Side-chain replacements in a nanobody designed against RelE

The target was the addiction module toxin RelE from the Microgenomates group.

Target sequence: MEKFKVFVKKSAVKSLRKFPKQIQNKVQQAILKHLTTRPHIADGKHIKKLTDGYRLRVGDYRIFYYIETKKVIVTAIERRTSTTY

Starting nanobody, numbered sequentially along the chain: EVQLVESGGGVVQPGRSLRLSCAASGFTFSNYNMHWVRQAPGKGLEWIGNIWGDGNTNYNPSLKSLVTISRDDSTNTLYLQMNSLRAEDTAIYYCARGLRYIPNVEYEGDEPDYWGKGTLVTVSS

Folding the sequences together gives this model.
Amino acid sequence: MEKFKVFVKKSAVKSLRKFPKQIQNKVQQAILKHLTTRPHIADGKHIKKLTDGYRLRVGDYRIFYYIETKKVIVTAIERRTSTTY
Amino acid sequence: EVQLVESGGGVVQPGRSLRLSCAASGFTFSNYNMHWVRQAPGKGLEWIGNIWGDGNTNYNPSLKSLVTISRDDSTNTLYLQMNSLRAEDTAIYYCARGLRYIPNVEYEGDEPDYWGKGTLVTVSS
């Protein structure tokens, strides 16, 4: 297994801090589980490859990142807020 | 309930050293980034530095040569060692809790979510 170092950008940190504590812990554990080990393996369920990076899904939340060599750069963490009626 | 209680403040002569303590409870101390911040009379908050659960420290560059942050996870205690104290170091010193530490994960710009009440340090002849 490859080991990756994850760097969470300032804007993503600010978003993370606004979420409930339970969600903060859940997102941080998902980052540890998926992004430090296999951030480049898109399984269609957890990780999806995008045009300019990747997206990790954690419940209603999405973690956007790209990979540079052995570094994972998390650029945004967002809650999915759309509801289809 | 998160509790952070600073102690060790008081009146100290210029040029002396002082060690401040922060007793933490209500959370798993070893899992969190911890900060020291100070506020001089009539001034804004000045970040001193932080220490992560793995012992990694970062310091305000203007204070780096004068301070050392350490932690003892077995006693849930955060420390601030200050050397060669000057009158301008007179301030209320706060202990503050940051983000949860996760191995191999670094965060750019951590902001505390809980603060202690502070301990006053007066540097006076």
């Amino acid at each position: 297994m490859e080991k990756f170092k994850v760097f969470v950008k300032k804007s993503a940190v600010k978003s993370l801090r606004k979420f409930p504590k339970q969600i903060q812990n859940k997102v941080q554990q998902a980052i540890l589980k998926h992004l430090t080990t296999r951030p480049h393996i898109a399984d269609g369920k957890h990780i999806k490859k995008l045009t300019d990076g990747y997206r990790l899904r954690v419940g209603d939340y999405r973690i956007f990142y790209y990979i540079e060599t052995k570094k994972v750069i998390v650029t945004a963490i967002e809650r999915r807020t759309s509801t289809t009626y | 309930e998160v509790q952070l209680v600073e102690s060790g403040g008081g009146v100290v002569q210029p040029g002396r050293s002082l060690r401040l303590s922060c007793a933490a409870s209500g959370f798993t101390f070893s899992n969190y980034n911890m900060h020291w911040v100070r506020q001089a009379p009539g001034k804004g908050l000045e970040w001193i530095g932080n220490i992560w659960g793995d012992g990694n420290t970062n310091y305000n560059p203007s204070l780096k040569s004068l301070v050392t942050i350490s932690r003892d996870d077995s006693t849930n205690t955060l420390y601030l060692q200050m050397n060669s104290l000057r009158a301008e170091d007179t301030a209320i010193y706060y202990c503050a809790r940051g983000l949860r530490y996760i191995p191999n994960v670094e965060y750019e710009g951590d902001e505390p979510d809980y603060w202690g009440k502070g301990t006053l340090v007066t540097v006076s002849s």

All structures and effects on binding were computed, and none was tested experimentally.

1. The G109T/E111D variant, altered in the binder's CDR3 loop, was predicted to bind more strongly than the starting design. G109 had only grazed target V13, whereas threonine packed against both K10 and V13 on a target helix. D111 kept the backbone hydrogen bond to target R17 and added a salt bridge to K14. Either replacement could have helped, and the pair became the baseline.

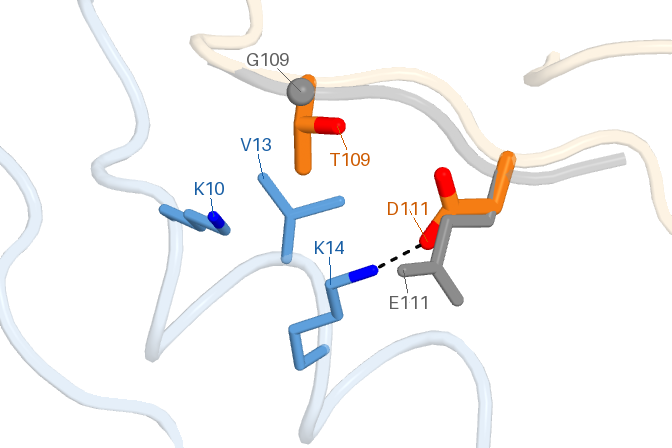
G109T/E111D beside target K10, V13 and K14, with old side chains in gray, new ones in orange and target residues in blue. Throughout, dashed lines are the polar contacts of just the one model drawn; some don't hold up in repeat predictions, and the text doesn't count them.

2. With E106Y/T109K/D113E, the modeled association deteriorated. Y106 added packing against target K5, but K109 lost threonine's contact with target V13, and E113 exchanged packing on target R17 for an additional salt bridge to K21. Binder E108 and D110 gained salt bridges, while D111 lost its own. These mixed changes did not single out a cause, and the baseline was kept.

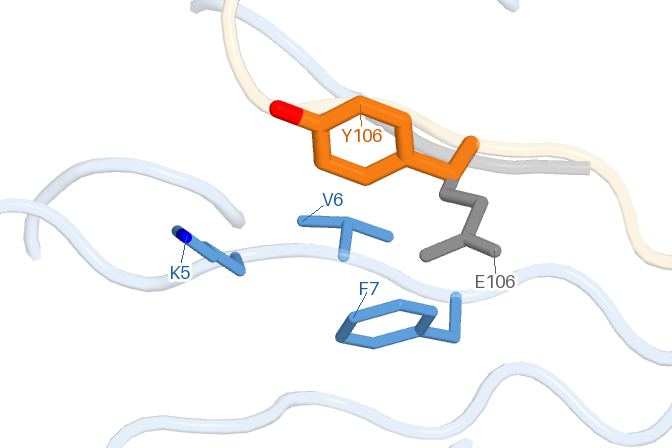
E106Y with target K5, V6 and F7.

3. After W52L/E106Y/D113E, the predicted affinity was higher. Y106 lay against K5 and F7 of the target strand and preserved the backbone hydrogen bonds to V6 and V8. E113 left target R17 for K21 and Q24, while binder D110 paired with R17. Position 52, in CDR2, made no lasting target contact before or after. This candidate differed from the previous one only in having L52 and T109, so one or both accounted for the reversal. All three replacements were carried forward.

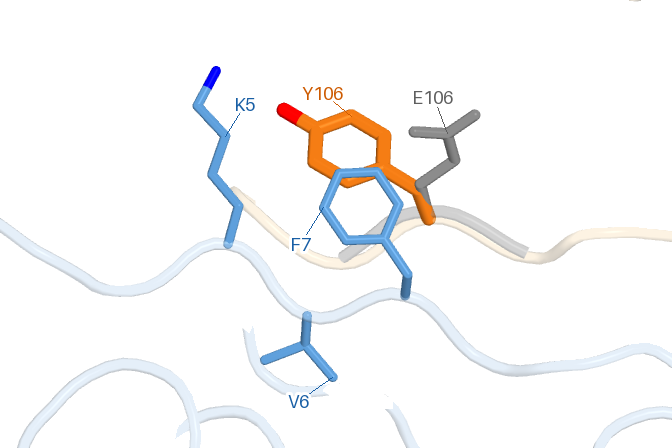
E106Y alongside target strand residues K5, V6 and F7.

4. G98R/D110N yielded a much looser binder in the prediction, and the baseline stood. No reliable binding arrangement emerged. Previously, G98 had sat at the edge of target R17 and D110 had formed a salt bridge with it. Adding a positive charge near that arginine while removing its acidic partner was plausibly unfavorable.

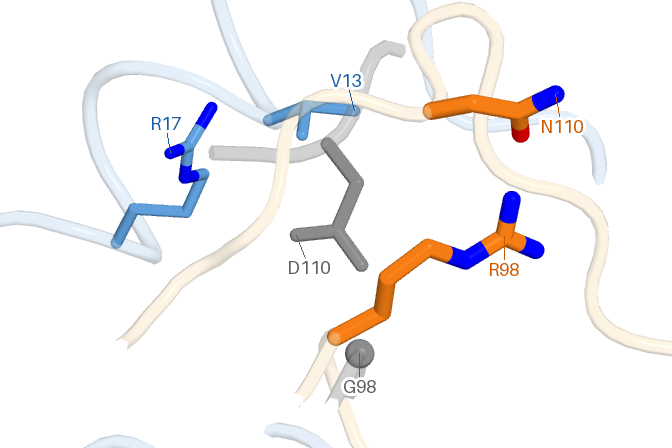
G98R/D110N with target V13 and R17.

5. With P103F/Y106D installed, the binder was predicted to be far inferior and was set aside. It could not be placed on the target with confidence. P103 had only brushed target L32 and T36, but its rigid ring may have shaped the loop, and aspartate lacked the surface that Y106 had laid against target K5 and F7. The two effects could not be separated here.

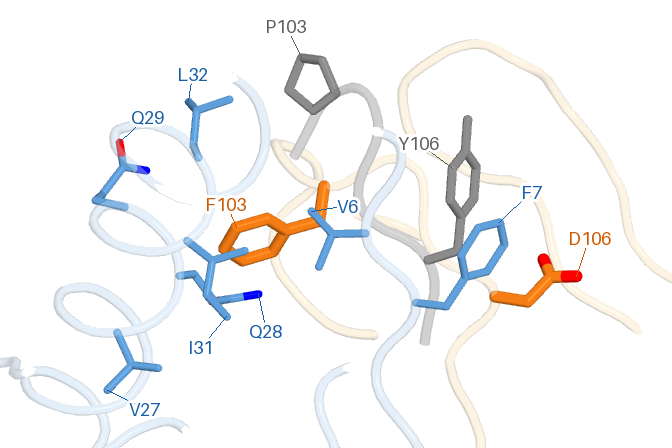
P103F/Y106D laid onto the baseline pose, with target V6, F7, V27, Q28, Q29, I31 and L32.

6. I102G/V105Y likely made the binder much looser, according to the modeling, and was not kept. The bound position became uncertain. I102 had rested against target Q28 and L32, and V105 in the nonpolar area around target I31. Glycine would remove the first contact and make the loop more flexible, while tyrosine may have been too large for the second site.

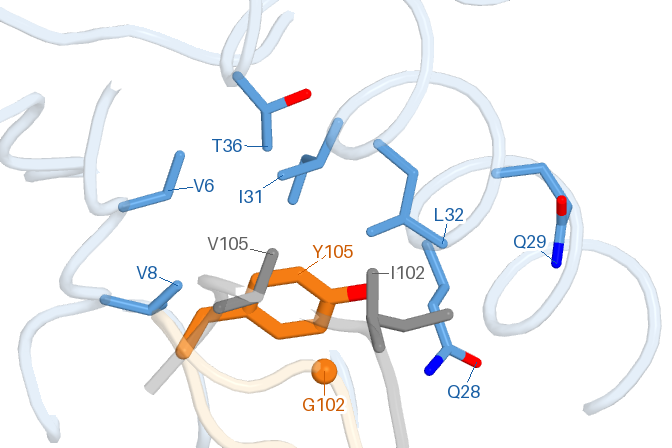
I102G/V105Y with target V6, V8, Q28, Q29, I31, L32 and T36.

7. The G98E/L99V/R100F variant was predicted to bind far less strongly than the baseline and was dropped. In the baseline, G98 and L99 lay by target R17, with the leucine packed against it, and the R100 backbone hydrogen-bonded to target Q28. Three consecutive replacements may have reshaped this stretch, but there was no dependable complex from which to read new contacts.

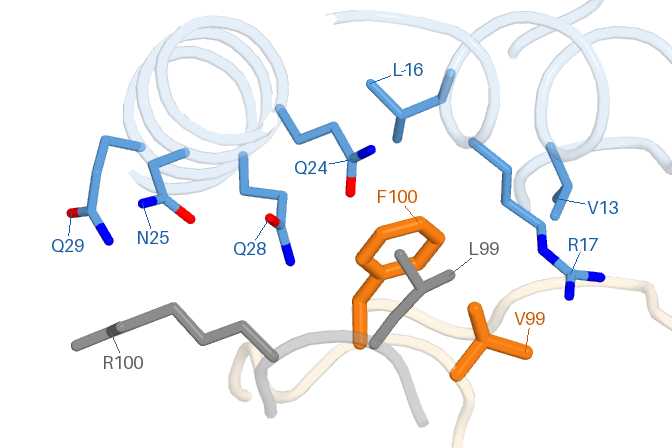
L99V/R100F with target V13, L16, R17, Q24, N25, Q28 and Q29.

8. With T109K/D111Y, the computed association improved. Y111 retained the backbone hydrogen bond to target R17 and packed across V13, K14 and R17, where a valine and the aliphatic stems of two basic residues offered a surface suited to an aromatic ring. K109 made less contact with target K10 and V13 than threonine had. The contacts pointed to the tyrosine, although it was not tested alone. Both replacements entered the baseline.

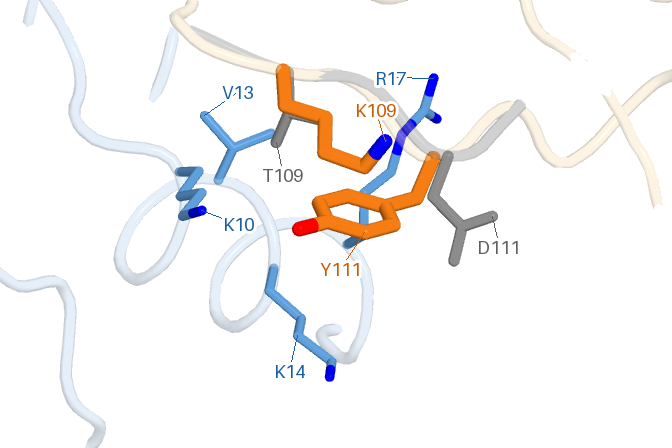
T109K/D111Y with target K10, V13, K14 and R17.

9. After Y107L/Y111K/Y114G, the predicted affinity was much lower. L107 still packed against target V8 and V13 but could not hydrogen-bond to Q28. K111 kept only the backbone bond to target R17 and brought a positive charge to a basic helix. G114 gave up tyrosine's contact with target K21. Any of these losses could have mattered, and all three tyrosines stayed.

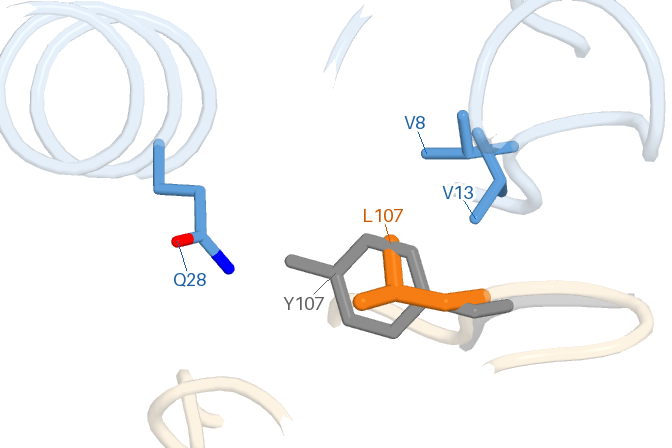
Y107L with target V8, V13 and Q28.

10. I102V/Y106D yielded a binder predicted to be about equivalent to the baseline, which was retained. The smaller V102 still reached target Q28 and L32. D106 lost the packing against target K5 and F7 but held the backbone bonds to V6 and V8, while binder E108 picked up F7. A ring at 106 thus appeared dispensable, which cast suspicion on P103F in candidate 5, although the backgrounds differed.

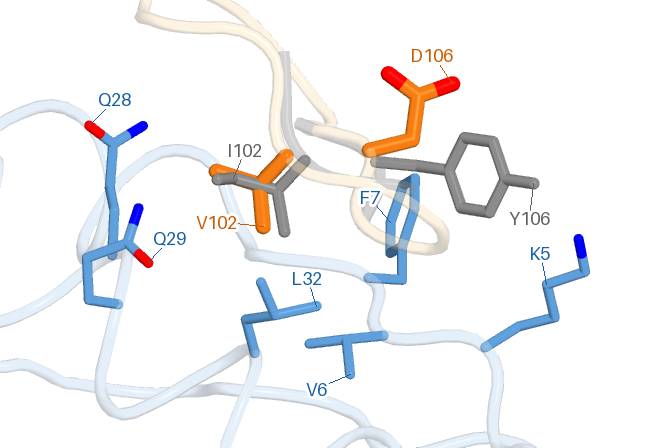
I102V/Y106D with target K5, V6, F7, Q28, Q29 and L32.

11. With Y106E/Y111E/E113D installed, the candidate was modeled as an inferior binder and was not adopted. E106 lost contact with target K5, and E111 packed only against target K14. D113 preserved the salt bridges to target R17 and K21. Extra negative charge near this basic surface apparently did not make up for the lost aromatic packing.

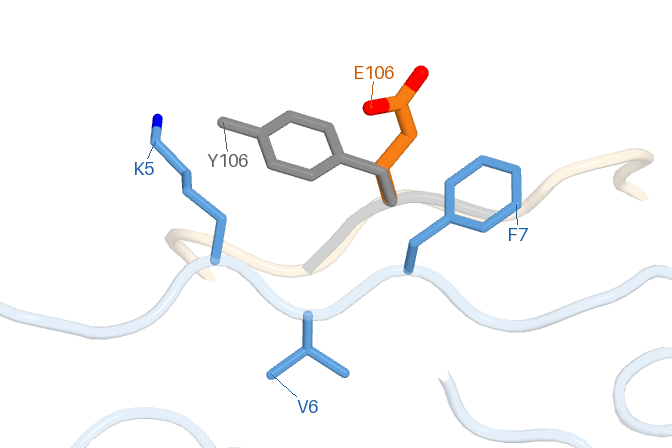
Y106E with target K5, V6 and F7.

12. Y106V/Y111D was expected to make the binder looser, so the baseline remained. V106 maintained the strand pairing and the contact with target F7, but not that with K5. D111 kept only its backbone bond to target R17, and binder V105 came away from target I31. Given the tolerance at 106 in candidate 10, losing Y111 was the likelier cause.

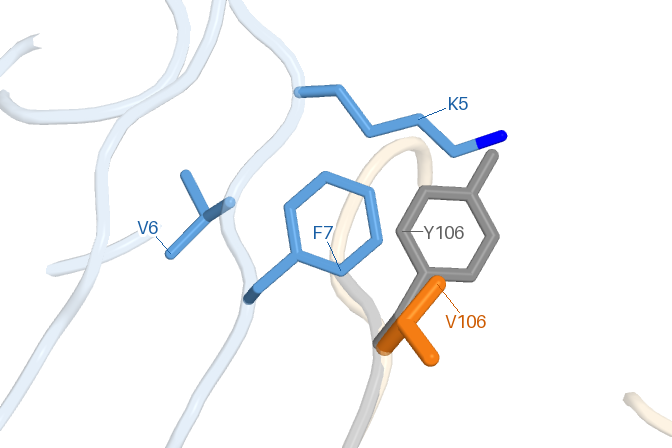
Y106V with target K5, V6 and F7.

13. The I102H/Y111W/P112D variant was predicted to bind less strongly and was discarded. H102 stayed against target L32 and traded packing on Q28 for a hydrogen bond to Q29. W111 scarcely reached target R17, suggesting that a larger ring could not simply substitute for tyrosine. D112 lost proline's marginal contact with that arginine. The salt bridges from binder D110 to target R17 and from binder E113 to target K21 also disappeared.

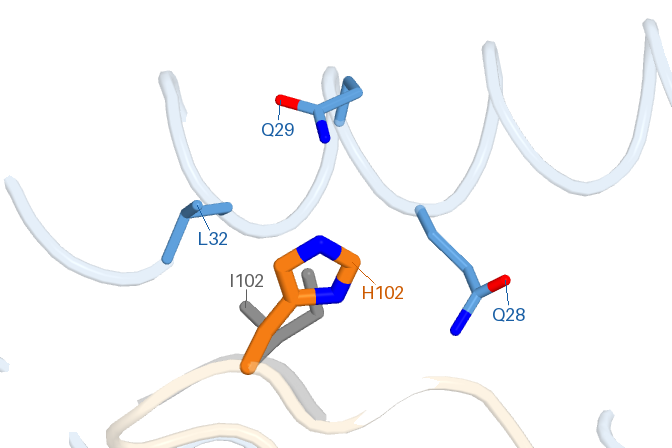
I102H with target Q28, Q29 and L32.

14. With D110W/Y111H, the modeled association deteriorated sharply, and the baseline was unchanged. W110 gave up the salt bridge to target R17 for a glancing contact with V13. H111 held the backbone bond to target R17 but none of tyrosine's packing. The loop had lost both charge pairing and surface contact on one helix, which may explain the size of the drop.

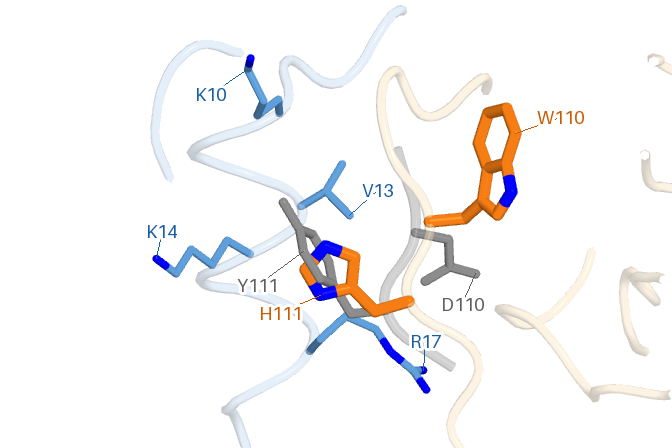
D110W/Y111H with target K10, V13, K14 and R17.

15. After Y107M/D110W, the computed affinity was far lower, and neither replacement was kept. Like leucine, M107 covered target V8 and V13 without bonding to Q28, and binder R100 lost its bond to Q28 too. W110 packed against target K10, K14 and R17 in place of the salt bridge, while binder Y111 lost target V13 and K14, perhaps because the two rings competed for space.

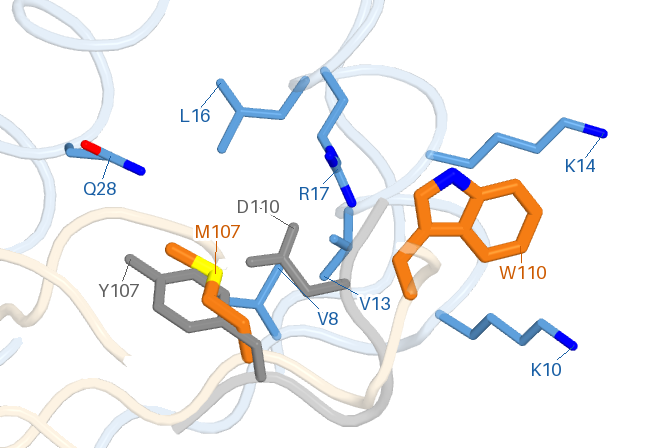
Y107M/D110W with target V8, K10, V13, K14, L16, R17 and Q28.

16. V105T/D110N yielded a much looser binder in the modeling and was not carried forward. The more polar T105 contacted target V6 instead of I31. N110, close to aspartate in shape but neutral, hardly engaged target R17. Binder L99 and Y111 also lost packing on that helix, suggesting that the salt bridge had helped to organize neighboring contacts.

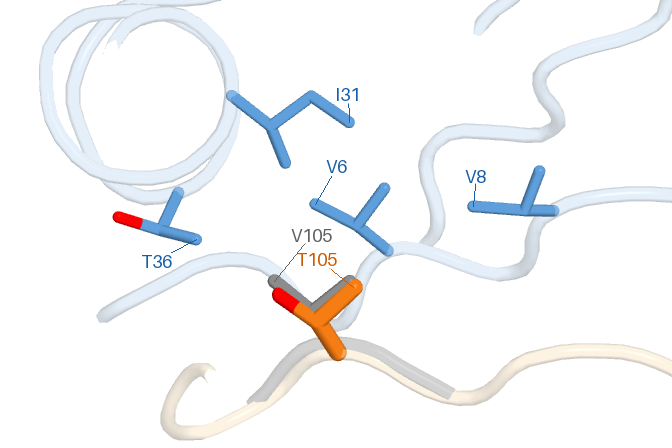
V105T with target V6, V8, I31 and T36.

17. With N104D/V105I/Y111D installed, the binder was predicted to be inferior, and the baseline held. D104 kept the backbone bond to target V6 and gained a salt bridge to K5, while I105 reached target L32 as well as I31. These additions apparently failed to offset the packing against target V13, K14 and R17 that was lost with Y111.

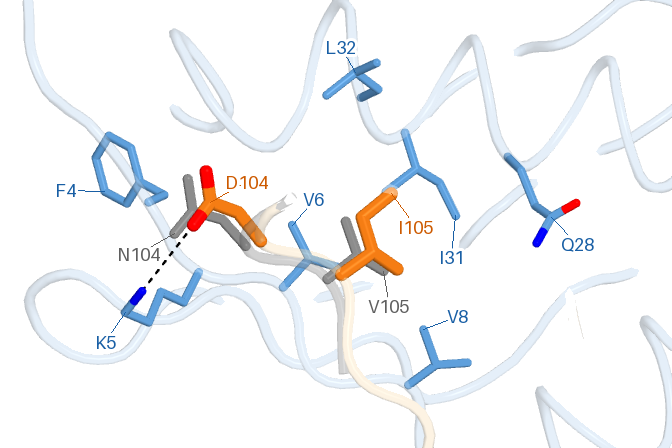
N104D/V105I with target F4, K5, V6, V8, Q28, I31 and L32.

18. N104D/Y106I/Y111D was expected to make the binder far looser than the baseline. D104 again paired with target K5, and D111 again lacked the helix packing. In addition, I106 kept target F7 but lost K5, and binder V105 lost target I31. Thinner packing along the strand may have compounded the loss at the helix, and the candidate was dropped.

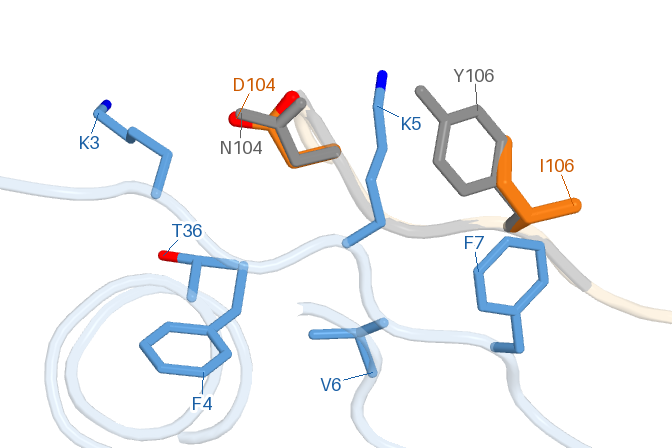
N104D/Y106I with target K3, F4, K5, V6, F7 and T36.

The best design was candidate 8, which carried W52L/E106Y/G109K/E111Y/D113E relative to the start. It was predicted to bind far better than the starting nanobody, through a confidently modeled interface.

Final sequence: EVQLVESGGGVVQPGRSLRLSCAASGFTFSNYNMHWVRQAPGKGLEWIGNILGDGNTNYNPSLKSLVTISRDDSTNTLYLQMNSLRAEDTAIYYCARGLRYIPNVYYEKDYPEYWGKGTLVTVSS

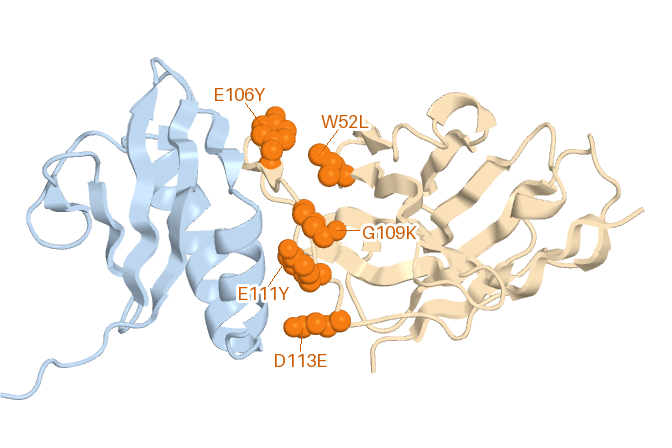
The final complex, with the target in pale blue, the binder in pale orange and the side chains that differ from the start as orange spheres.

The predictions favored a CDR3 that paired with the target strand and covered the neighboring basic helix, although preferences at single positions were inferred from combined replacements. Binder positions 104, 106 and 108 made the backbone bonds to target V6 and V8. Tyrosine at 106 added packing, but aspartate was tolerated in one combination. Modest aliphatic side chains suited the area around target I31 and L32: isoleucine or valine at binder position 102, and valine at 105.

On the helical side, the favored binder had tyrosine at 107, to cover target V8 and V13 and bond to Q28, and tyrosine at 111, to lie across target V13, K14 and R17. Aspartate at 110 and an acidic residue at 113 complemented target R17 and K21, with binder L99 and Y114 packing alongside.

Every candidate that replaced binder Y107, D110 or Y111 was predicted to bind less well. The predictions also disfavored combinations that put charge at 98, glycine at 102 or an aromatic ring at 103 or 105, and new contacts elsewhere did not compensate for giving up Y111.